A phenylalanine on a helix of the target, a BrnT family toxin from Alphaproteobacteria, offers an oily ring in a site rich in charged loop residues. The binder is a 122-residue nanobody.

Target: MGETDDFEWDDDKDAANRAKHGLPLRLGEFIFDGRLRLEPSFPRMVSGEPRYVAMADLAGRVILCVYVWRGRRGRLISVRRAHRSERRVFAQAIEGS

Starting binder: QVQLVESGGGLVQAGGSLRLSCAASGSTSSIKSVGWYRQAPGKQRELVAVIFAGTIEMYADSVEGRSTISSDNAKNTVYLQLSSLKPEDTAVYYCNARAKTSSRIGSYPDYWGQGTQVTVSS

Folding the sequences together gives this model.
Amino acid sequence: MGETDDFEWDDDKDAANRAKHGLPLRLGEFIFDGRLRLEPSFPRMVSGEPRYVAMADLAGRVILCVYVWRGRRGRLISVRRAHRSERRVFAQAIEGS
Amino acid sequence: QVQLVESGGGLVQAGGSLRLSCAASGSTSSIKSVGWYRQAPGKQRELVAVIFAGTIEMYADSVEGRSTISSDNAKNTVYLQLSSLKPEDTAVYYCNARAKTSSRIGSYPDYWGQGTQVTVSS
Repeated sequence: MGETDDFEWDDDKDAANRAKHGLPLRLGEFIFDGRLRLEPSFPRMVSGEPRYVAMADLAGRVILCVYVWRGRRGRLISVRRAHRSERRVFAQAIEGS
Repeated sequence: QVQLVESGGGLVQAGGSLRLSCAASGSTSSIKSVGWYRQAPGKQRELVAVIFAGTIEMYADSVEGRSTISSDNAKNTVYLQLSSLKPEDTAVYYCNARAKTSSRIGSYPDYWGQGTQVTVSS
């Protein structure tokens, strides 16, 4: 189990995320570092648990994470680069802010 | 809080290499990310590279394949190695740190160094 003050993750899922997406789950923490981010209004239910999505620009790349709440901590489930359609949604949202 | 001092800038011929250093002092255990930015005359400051949590490296497209960011935690220093330098890399290079100084999520204030000049001649 990986942990920071505000986030946590499963070590096996972190290894899988690195293998699949080339990124560690911990990178998702930095979506929440005070930078502009897009958070969806409606979480997706998975096995009775709401899963949330957030995106932000990290170093010129739009990075998307999926997370769930564990009390006050965010549990990071996946972290990846946003697809082209998601980057378009992000760009439109920050232009309107 | 956190103070940053850049070094390693200078004049270099095109095709050459340079290593920039960013030495951090103060509340260094609170630092969550360190990045290098640059600003050429008349241009906006732009990201060059960032290292998150001392381990996760991300690079701007303009320097990918020509740069390496790394951290030496024992020395509280982050390095930016630049190679295959071009005249368009000429800029003042700034170190930035984001540090978690409160228990509130979503607040990692910025700290900046004073910059170091890199000049690439042809």

Every structure and outcome here is computed rather than measured, so real binding may differ. Numbering runs sequentially along each chain, not by an antibody scheme. Edited residues are the binder's, and the residues they contact are the target's. Each candidate is built from and compared with the current lead, initially the starting binder.

## Candidate 1

In CDR2, Phe52 rests against the target's Leu27 and Phe30, and Tyr59's backbone hydrogen-bonds to Arg61. In CDR3, Gly106 makes backbone hydrogen bonds with Phe32 and Gly34. Which way does predicted binding move with F52L/Y59K/G106H?

Result: Sharply downward. Leu52 keeps only Phe30, while Lys59 and His106 merely graze the target. Lost packing and hydrogen bonds probably both matter, but no edit is isolated.

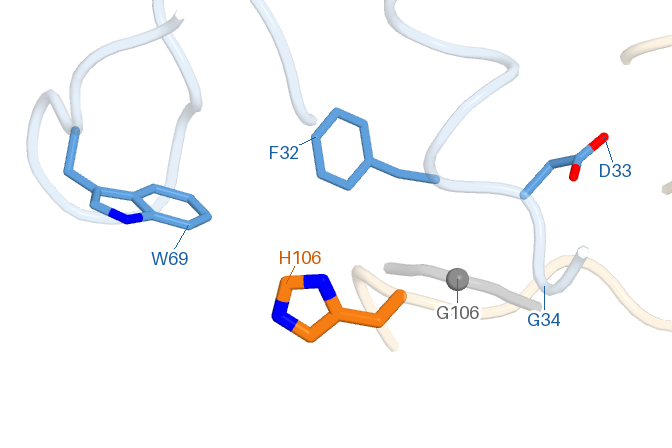
G106H beside target Phe32, Asp33, Gly34 and Trp69, with the old side chain gray, the new one orange and target residues blue. Each close-up shows one of several predicted models, with close polar atoms joined by dashes; a bond that most other predictions lack is treated as absent in the text.

## Candidate 2

Thr28, in CDR1, has no lasting target contact. Does T28V improve predicted binding?

Result: No, it stays about the same. Valine makes no lasting contact either, so the lost hydroxyl probably matters little. The edit is not kept.

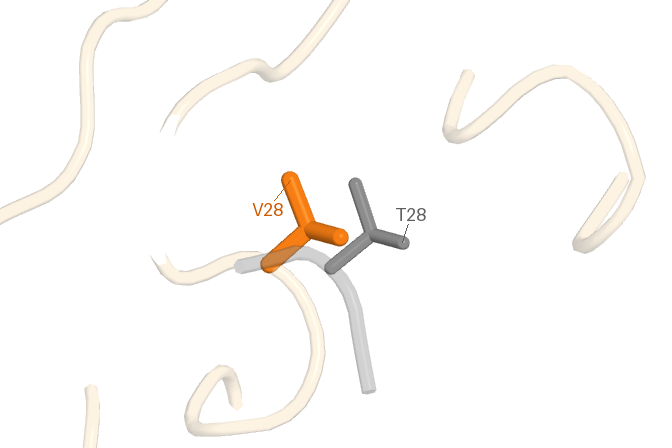
T28V, with no target residue near enough to draw.

## Candidate 3

Phe52 lies against the target's Leu27 and Phe30. Is F52D predicted to enhance affinity, reduce it or leave it unchanged?

Result: Strongly affinity-reducing. No reliable bound arrangement emerges. A small, charged carboxylate is probably a poor substitute for a ring on this hydrophobic patch.

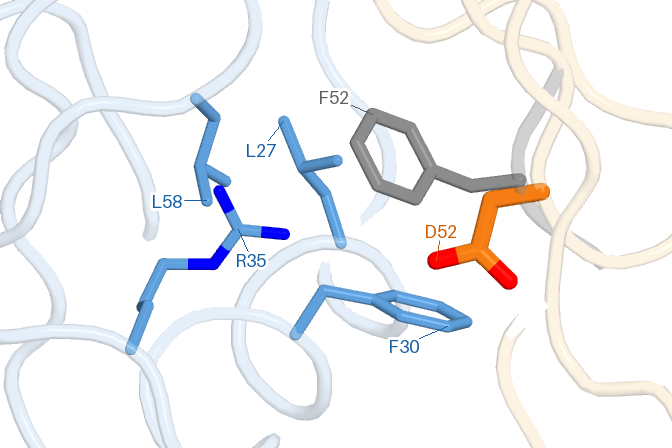
F52D laid onto the earlier design's pose, near target Leu27, Phe30, Arg35 and Leu58.

## Candidate 4

Ala53, in CDR2, touches the target's Arg26 and Phe30, and CDR3's Ile105 touches Asp6 and Phe7. Tyr59 and Gly106 supply backbone hydrogen bonds. Where does modelled binding go with A53P/Y59D/I105S/G106R?

Result: Far downward. The binder's placement becomes too uncertain to read contacts from, and with four interface positions changed, none can be singled out.

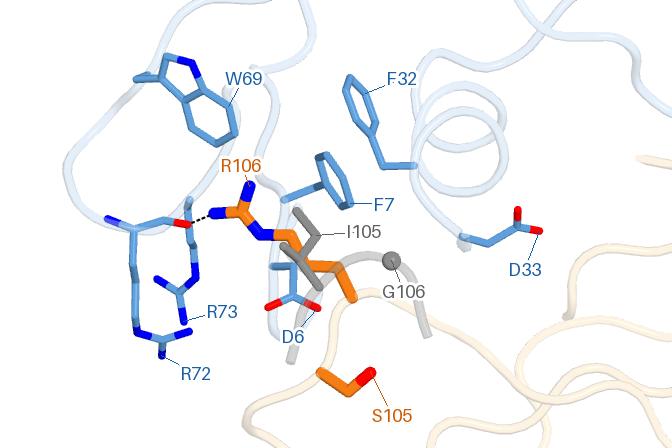
G106R and I105S near target Asp6, Phe7, Phe32, Asp33 and Trp69.

## Candidate 5

Pro109, in CDR3, makes no persistent contact. Is P109E expected to help binding?

Result: Yes, predicted binding rises, and this becomes the current lead. Glu109 makes no persistent contact either. Binder Ile56 gains packing on target Arg26, and binder Lys32 no longer sits close to that like charge, though two hydrogen bonds elsewhere disappear. The contacts offer no clear explanation; removing proline may let the loop settle differently.

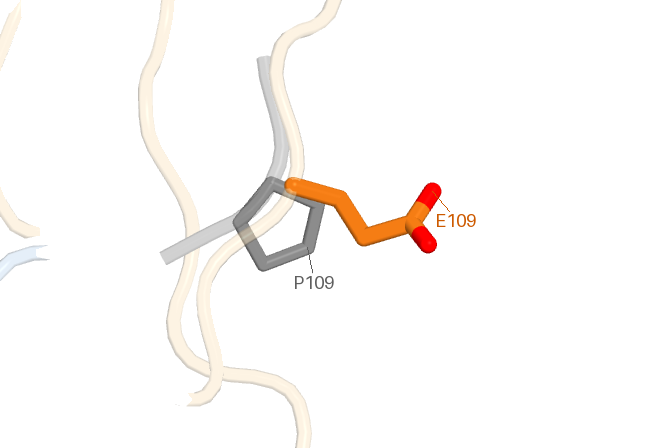
P109E, with no target residue within drawing range.

## Candidate 6

Ser33, in CDR1, has no regular partner on the target. How would you classify the predicted effect of S33V on affinity?

Result: Affinity-neutral. Val33 reaches the target's Phe30, but small gains and losses elsewhere may cancel any benefit. The current lead stays.

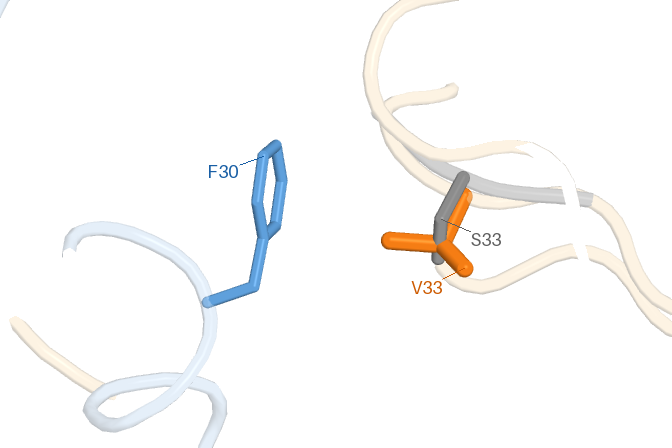
S33V beside target Phe30.

## Candidate 7

Tyr59's backbone bonds to the target's Arg61. In CDR3, Ser103 brushes Asp6, and Gly106 keeps its backbone bond to Phe32. In which direction does Y59F/S103N/G106P take computed binding?

Result: Steeply downward. Phe59 preserves its bond and Asn103 brushes Asp5, but Pro106 loses contact, and binder Ile105 leaves target Trp69. Proline, rigid and lacking a backbone NH, is the likeliest cause, though it is not tested alone.

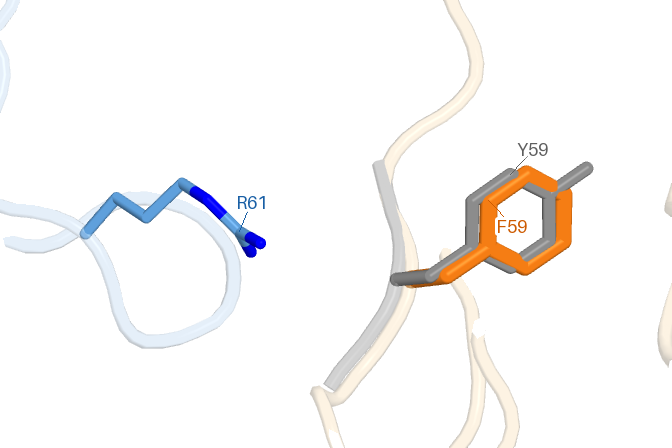
Y59F beside target Arg61.

## Candidate 8

Arg98, in CDR3, forms a salt bridge with the target's Asp33, packs against it and hydrogen-bonds to its backbone, despite the like charge of Arg35 nearby. Does R98I strengthen predicted binding?

Result: No, it is far weaker, and no dependable pose is found. Isoleucine can supply neither the charge nor the side-chain hydrogen bond, suggesting that the pairing with Asp33 anchors the binder.

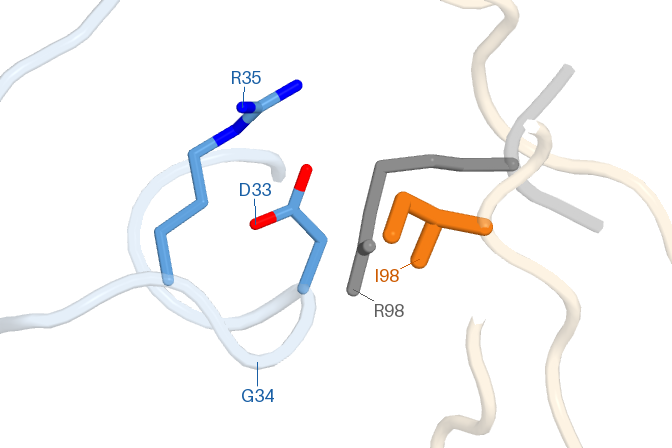
R98I near target Asp33, Gly34 and Arg35.

## Candidate 9

Met58, in CDR2, nestles among the target's Leu27, Leu58, Ala59, Arg61 and Ile63. Is M58I expected to raise, lower or preserve affinity?

Result: Affinity-reducing in the prediction. Ile58 retains only Leu27 and Ala59. It is still hydrophobic, but its shorter, branched shape apparently lacks methionine's flexible reach.

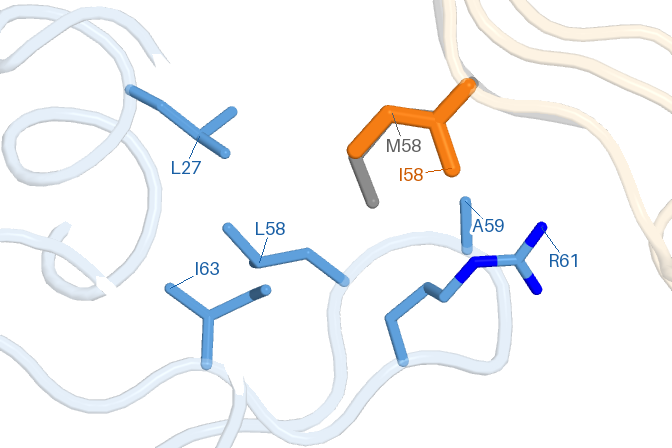
M58I among target Leu27, Leu58, Ala59, Arg61 and Ile63.

## Candidate 10

Arg98 pairs with the target's Asp33, Ile105 now lies against Asp6, Phe32 and Trp69, and Gly106 bonds to Phe32's backbone. Which way does R98H/I105T/G106L shift predicted binding?

Result: A long way down. His98 still contacts Asp33, but without a salt bridge, and Thr105 loses its partners. Leu106 trades the backbone bond for packing on Asp6 and Phe32, which seemingly cannot cover these losses.

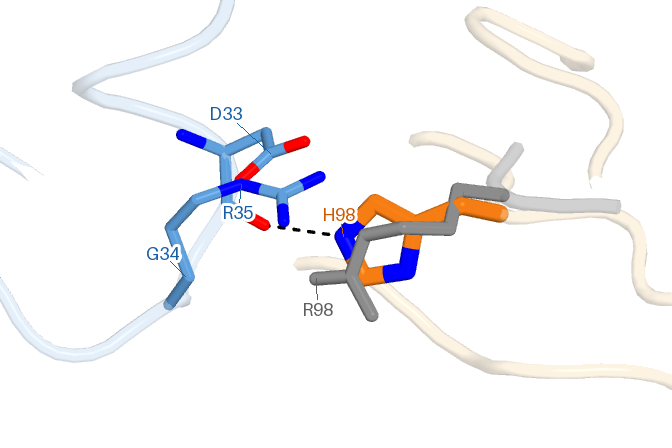
R98H near target Asp33, Gly34 and Arg35.

## Candidate 11

CDR1's Lys32 skims the target's Phe30, CDR3's Ala99 has no stable contact, and Ile105 meets Asp6, Phe32 and Trp69. Does K32R/A99K/I105L give better modelled binding?

Result: No, much worse. The binder shifts, and Arg32 forms salt bridges with Glu29 and Asp33, while Lys99 finds no partner. Leu105 keeps only Phe32, and binder Arg98 loses its packing and backbone bond to target Asp33. The new charge pairs may come at the expense of the existing fit.

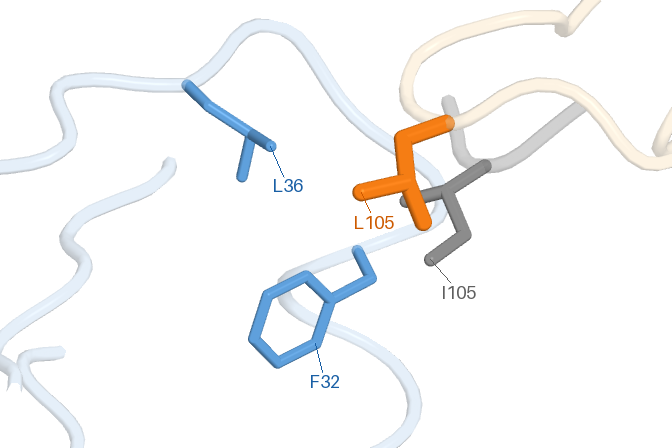
I105L near target Phe32 and Leu36, with the old binder laid onto the new pose.

## Candidate 12

Phe52 covers the target's Leu27 and Phe30, while Ser33, Glu57 (CDR2) and Ser102 (CDR3) have no consistent contacts. What class of predicted effect does S33I/F52Y/E57P/S102G have?

Result: Affinity-enhancing, and all four edits enter the current lead. Tyr52 keeps both partners, adds Leu58 and hydrogen-bonds to Ala59's backbone. Ile33 meets Phe30, while Pro57 and Gly102 stay out of contact. Keeping the ring and adding a hydroxyl plausibly helps, but the credit belongs to the set.

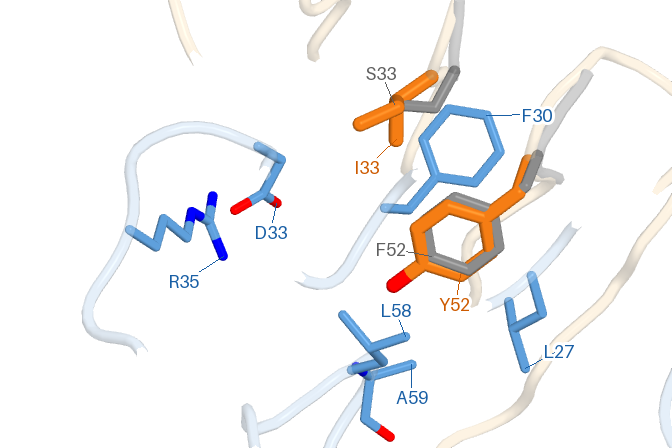
F52Y and S33I near target Leu27, Phe30, Leu58 and Ala59.

## Candidate 13

Ala53 touches the target's Arg26 and Phe30, Gly106 bonds to Phe32's backbone, and Glu109 has no steady partner. Where does A53G/G106D/E109A send predicted binding?

Result: Upward, and the current lead takes all three edits. Gly53's backbone hydrogen-bonds to Arg26, and Ala109 remains out of contact. Asp106 packs against Phe32 and forms a salt bridge with Arg37, while binder Asp110 gains one with target Arg35. Matching this arginine-rich loop with acids is a likely benefit, though no edit is isolated.

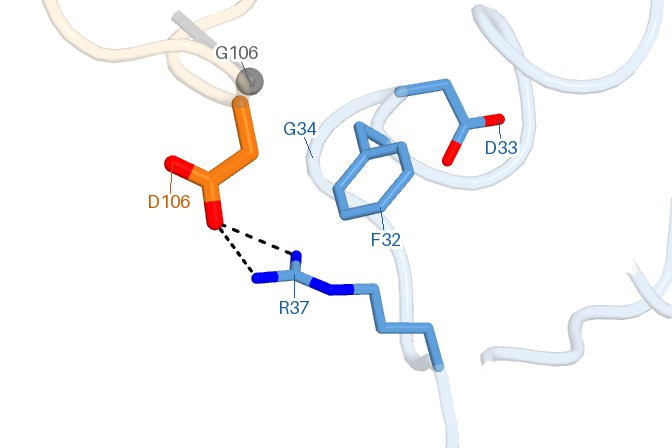
G106D near target Phe32, Asp33, Gly34 and Arg37.

## Candidate 14

Asn96, in CDR3, only just reaches the target's Arg35. Does N96Q improve computed binding?

Result: No, it is about level. The longer amide also only grazes Arg35, and a new contact from binder Val50 to target Ala59 brings no evident gain. The edit is dropped.

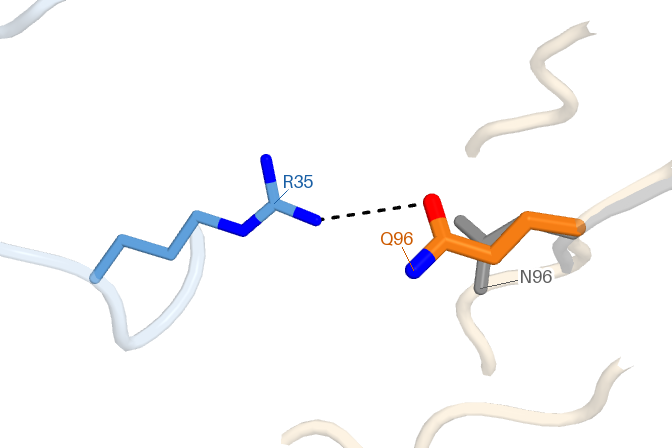
N96Q beside target Arg35.

## Candidate 15

Lys32 makes only glancing contact with the target's Phe30. Is K32N predicted to be enhancing, reducing or neutral for affinity?

Result: Affinity-neutral, so the current lead stands. Asn32 hydrogen-bonds to Glu29 and leans on Phe30. Such a bond may gain little over bonding with water.

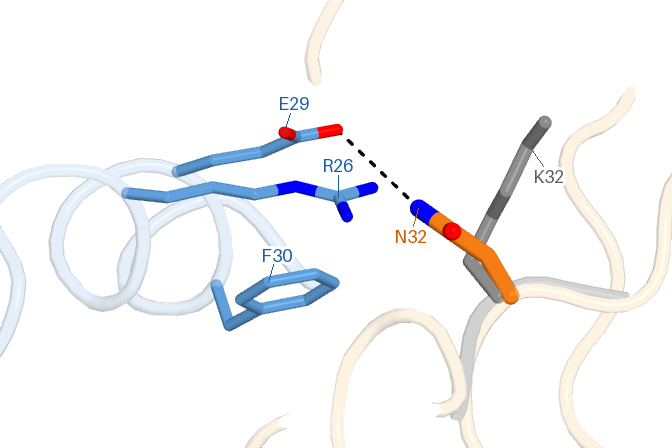
K32N near target Arg26, Glu29 and Phe30.

## Candidate 16

Ile105 now sits against the target's Asp6, Phe7, Phe32 and Trp69. Which way does expected binding move with I105E?

Result: Downward. Glu105 holds none of these contacts, and the salt bridges from binder Asp106 and Asp110 vanish too. A carboxylate probably suits neither the aromatic rings nor Asp6, and losing this foothold may loosen the neighbouring loop.

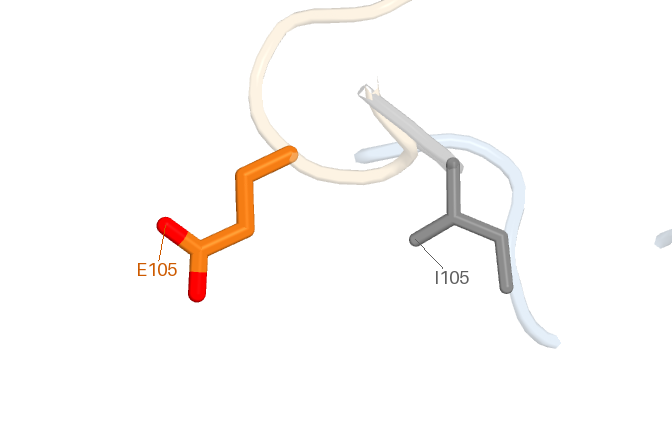
I105E with the old binder laid onto the new pose and no target residue close enough to draw.

## Candidate 17

Lys32 skims the target's Phe30, Gly53 bonds to Arg26, CDR2's Ile56 lies against Pro24, Arg26 and Leu27, and Arg98 pairs with Asp33. Does K32R/G53K/I56L/R98N increase predicted binding?

Result: No, it falls greatly. Arg32 packs on Phe30 and bonds to Phe32's backbone, but Lys53 loses the bond to Arg26 and Leu56 loses its packing. Asn98 bonds to Asp33's backbone without a salt bridge. These losses probably add up.

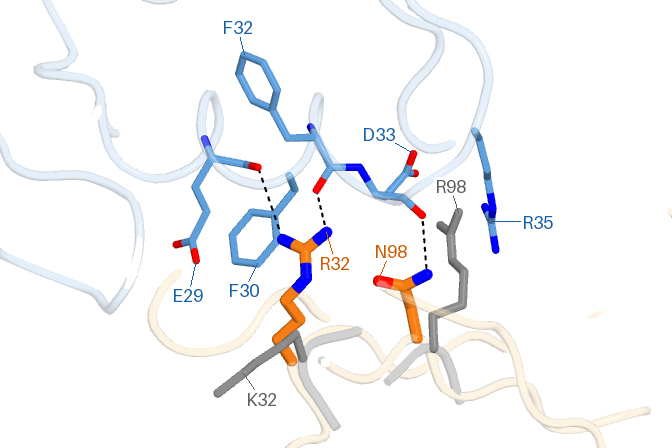
R98N and K32R near target Glu29, Phe30, Phe32, Asp33 and Arg35.

## What the target wants

The best design is candidate 13, which carries S33I/F52Y/A53G/E57P/S102G/G106D/P109A. It is predicted to bind far better than the starting binder, with a confidently modelled interface.

Final binder: QVQLVESGGGLVQAGGSLRLSCAASGSTSSIKIVGWYRQAPGKQRELVAVIYGGTIPMYADSVEGRSTISSDNAKNTVYLQLSSLKPEDTAVYYCNARAKTGSRIDSYADYWGQGTQVTVSS

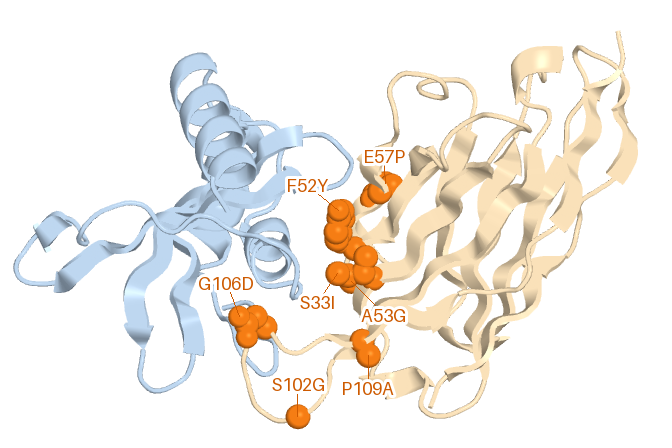
The final complex, with the target pale blue, the binder pale orange and side chains that differ from the start as orange spheres.

The predictions favor hydrophobic cover for the target's Leu27, Phe30 and Leu58: an aromatic ring at binder position 52 and long, flexible Met58, supported by Ile33 and Ile56. Binder Ile105 suits a second patch formed by target Phe7, Phe32 and Trp69.

Around these patches, they favor matched charges. Binder Arg98 pairs with target Asp33, and every candidate replacing it fares far worse. The best design also pairs binder Lys100 with target Asp6, Asp106 with Arg37, Asp110 with Arg35, and framework Asp61 and Glu64 with Arg61, though none of these is tested alone.

The predictions argue against acids at binder positions 52 and 105, isoleucine at 58 and losing the positive charge at 98. Histidine, arginine, proline and leucine at 106 appear only in poorer combinations. Extra contacts at 32 or 33 bring no predicted gain by themselves, so they should not come at the cost of the main anchors.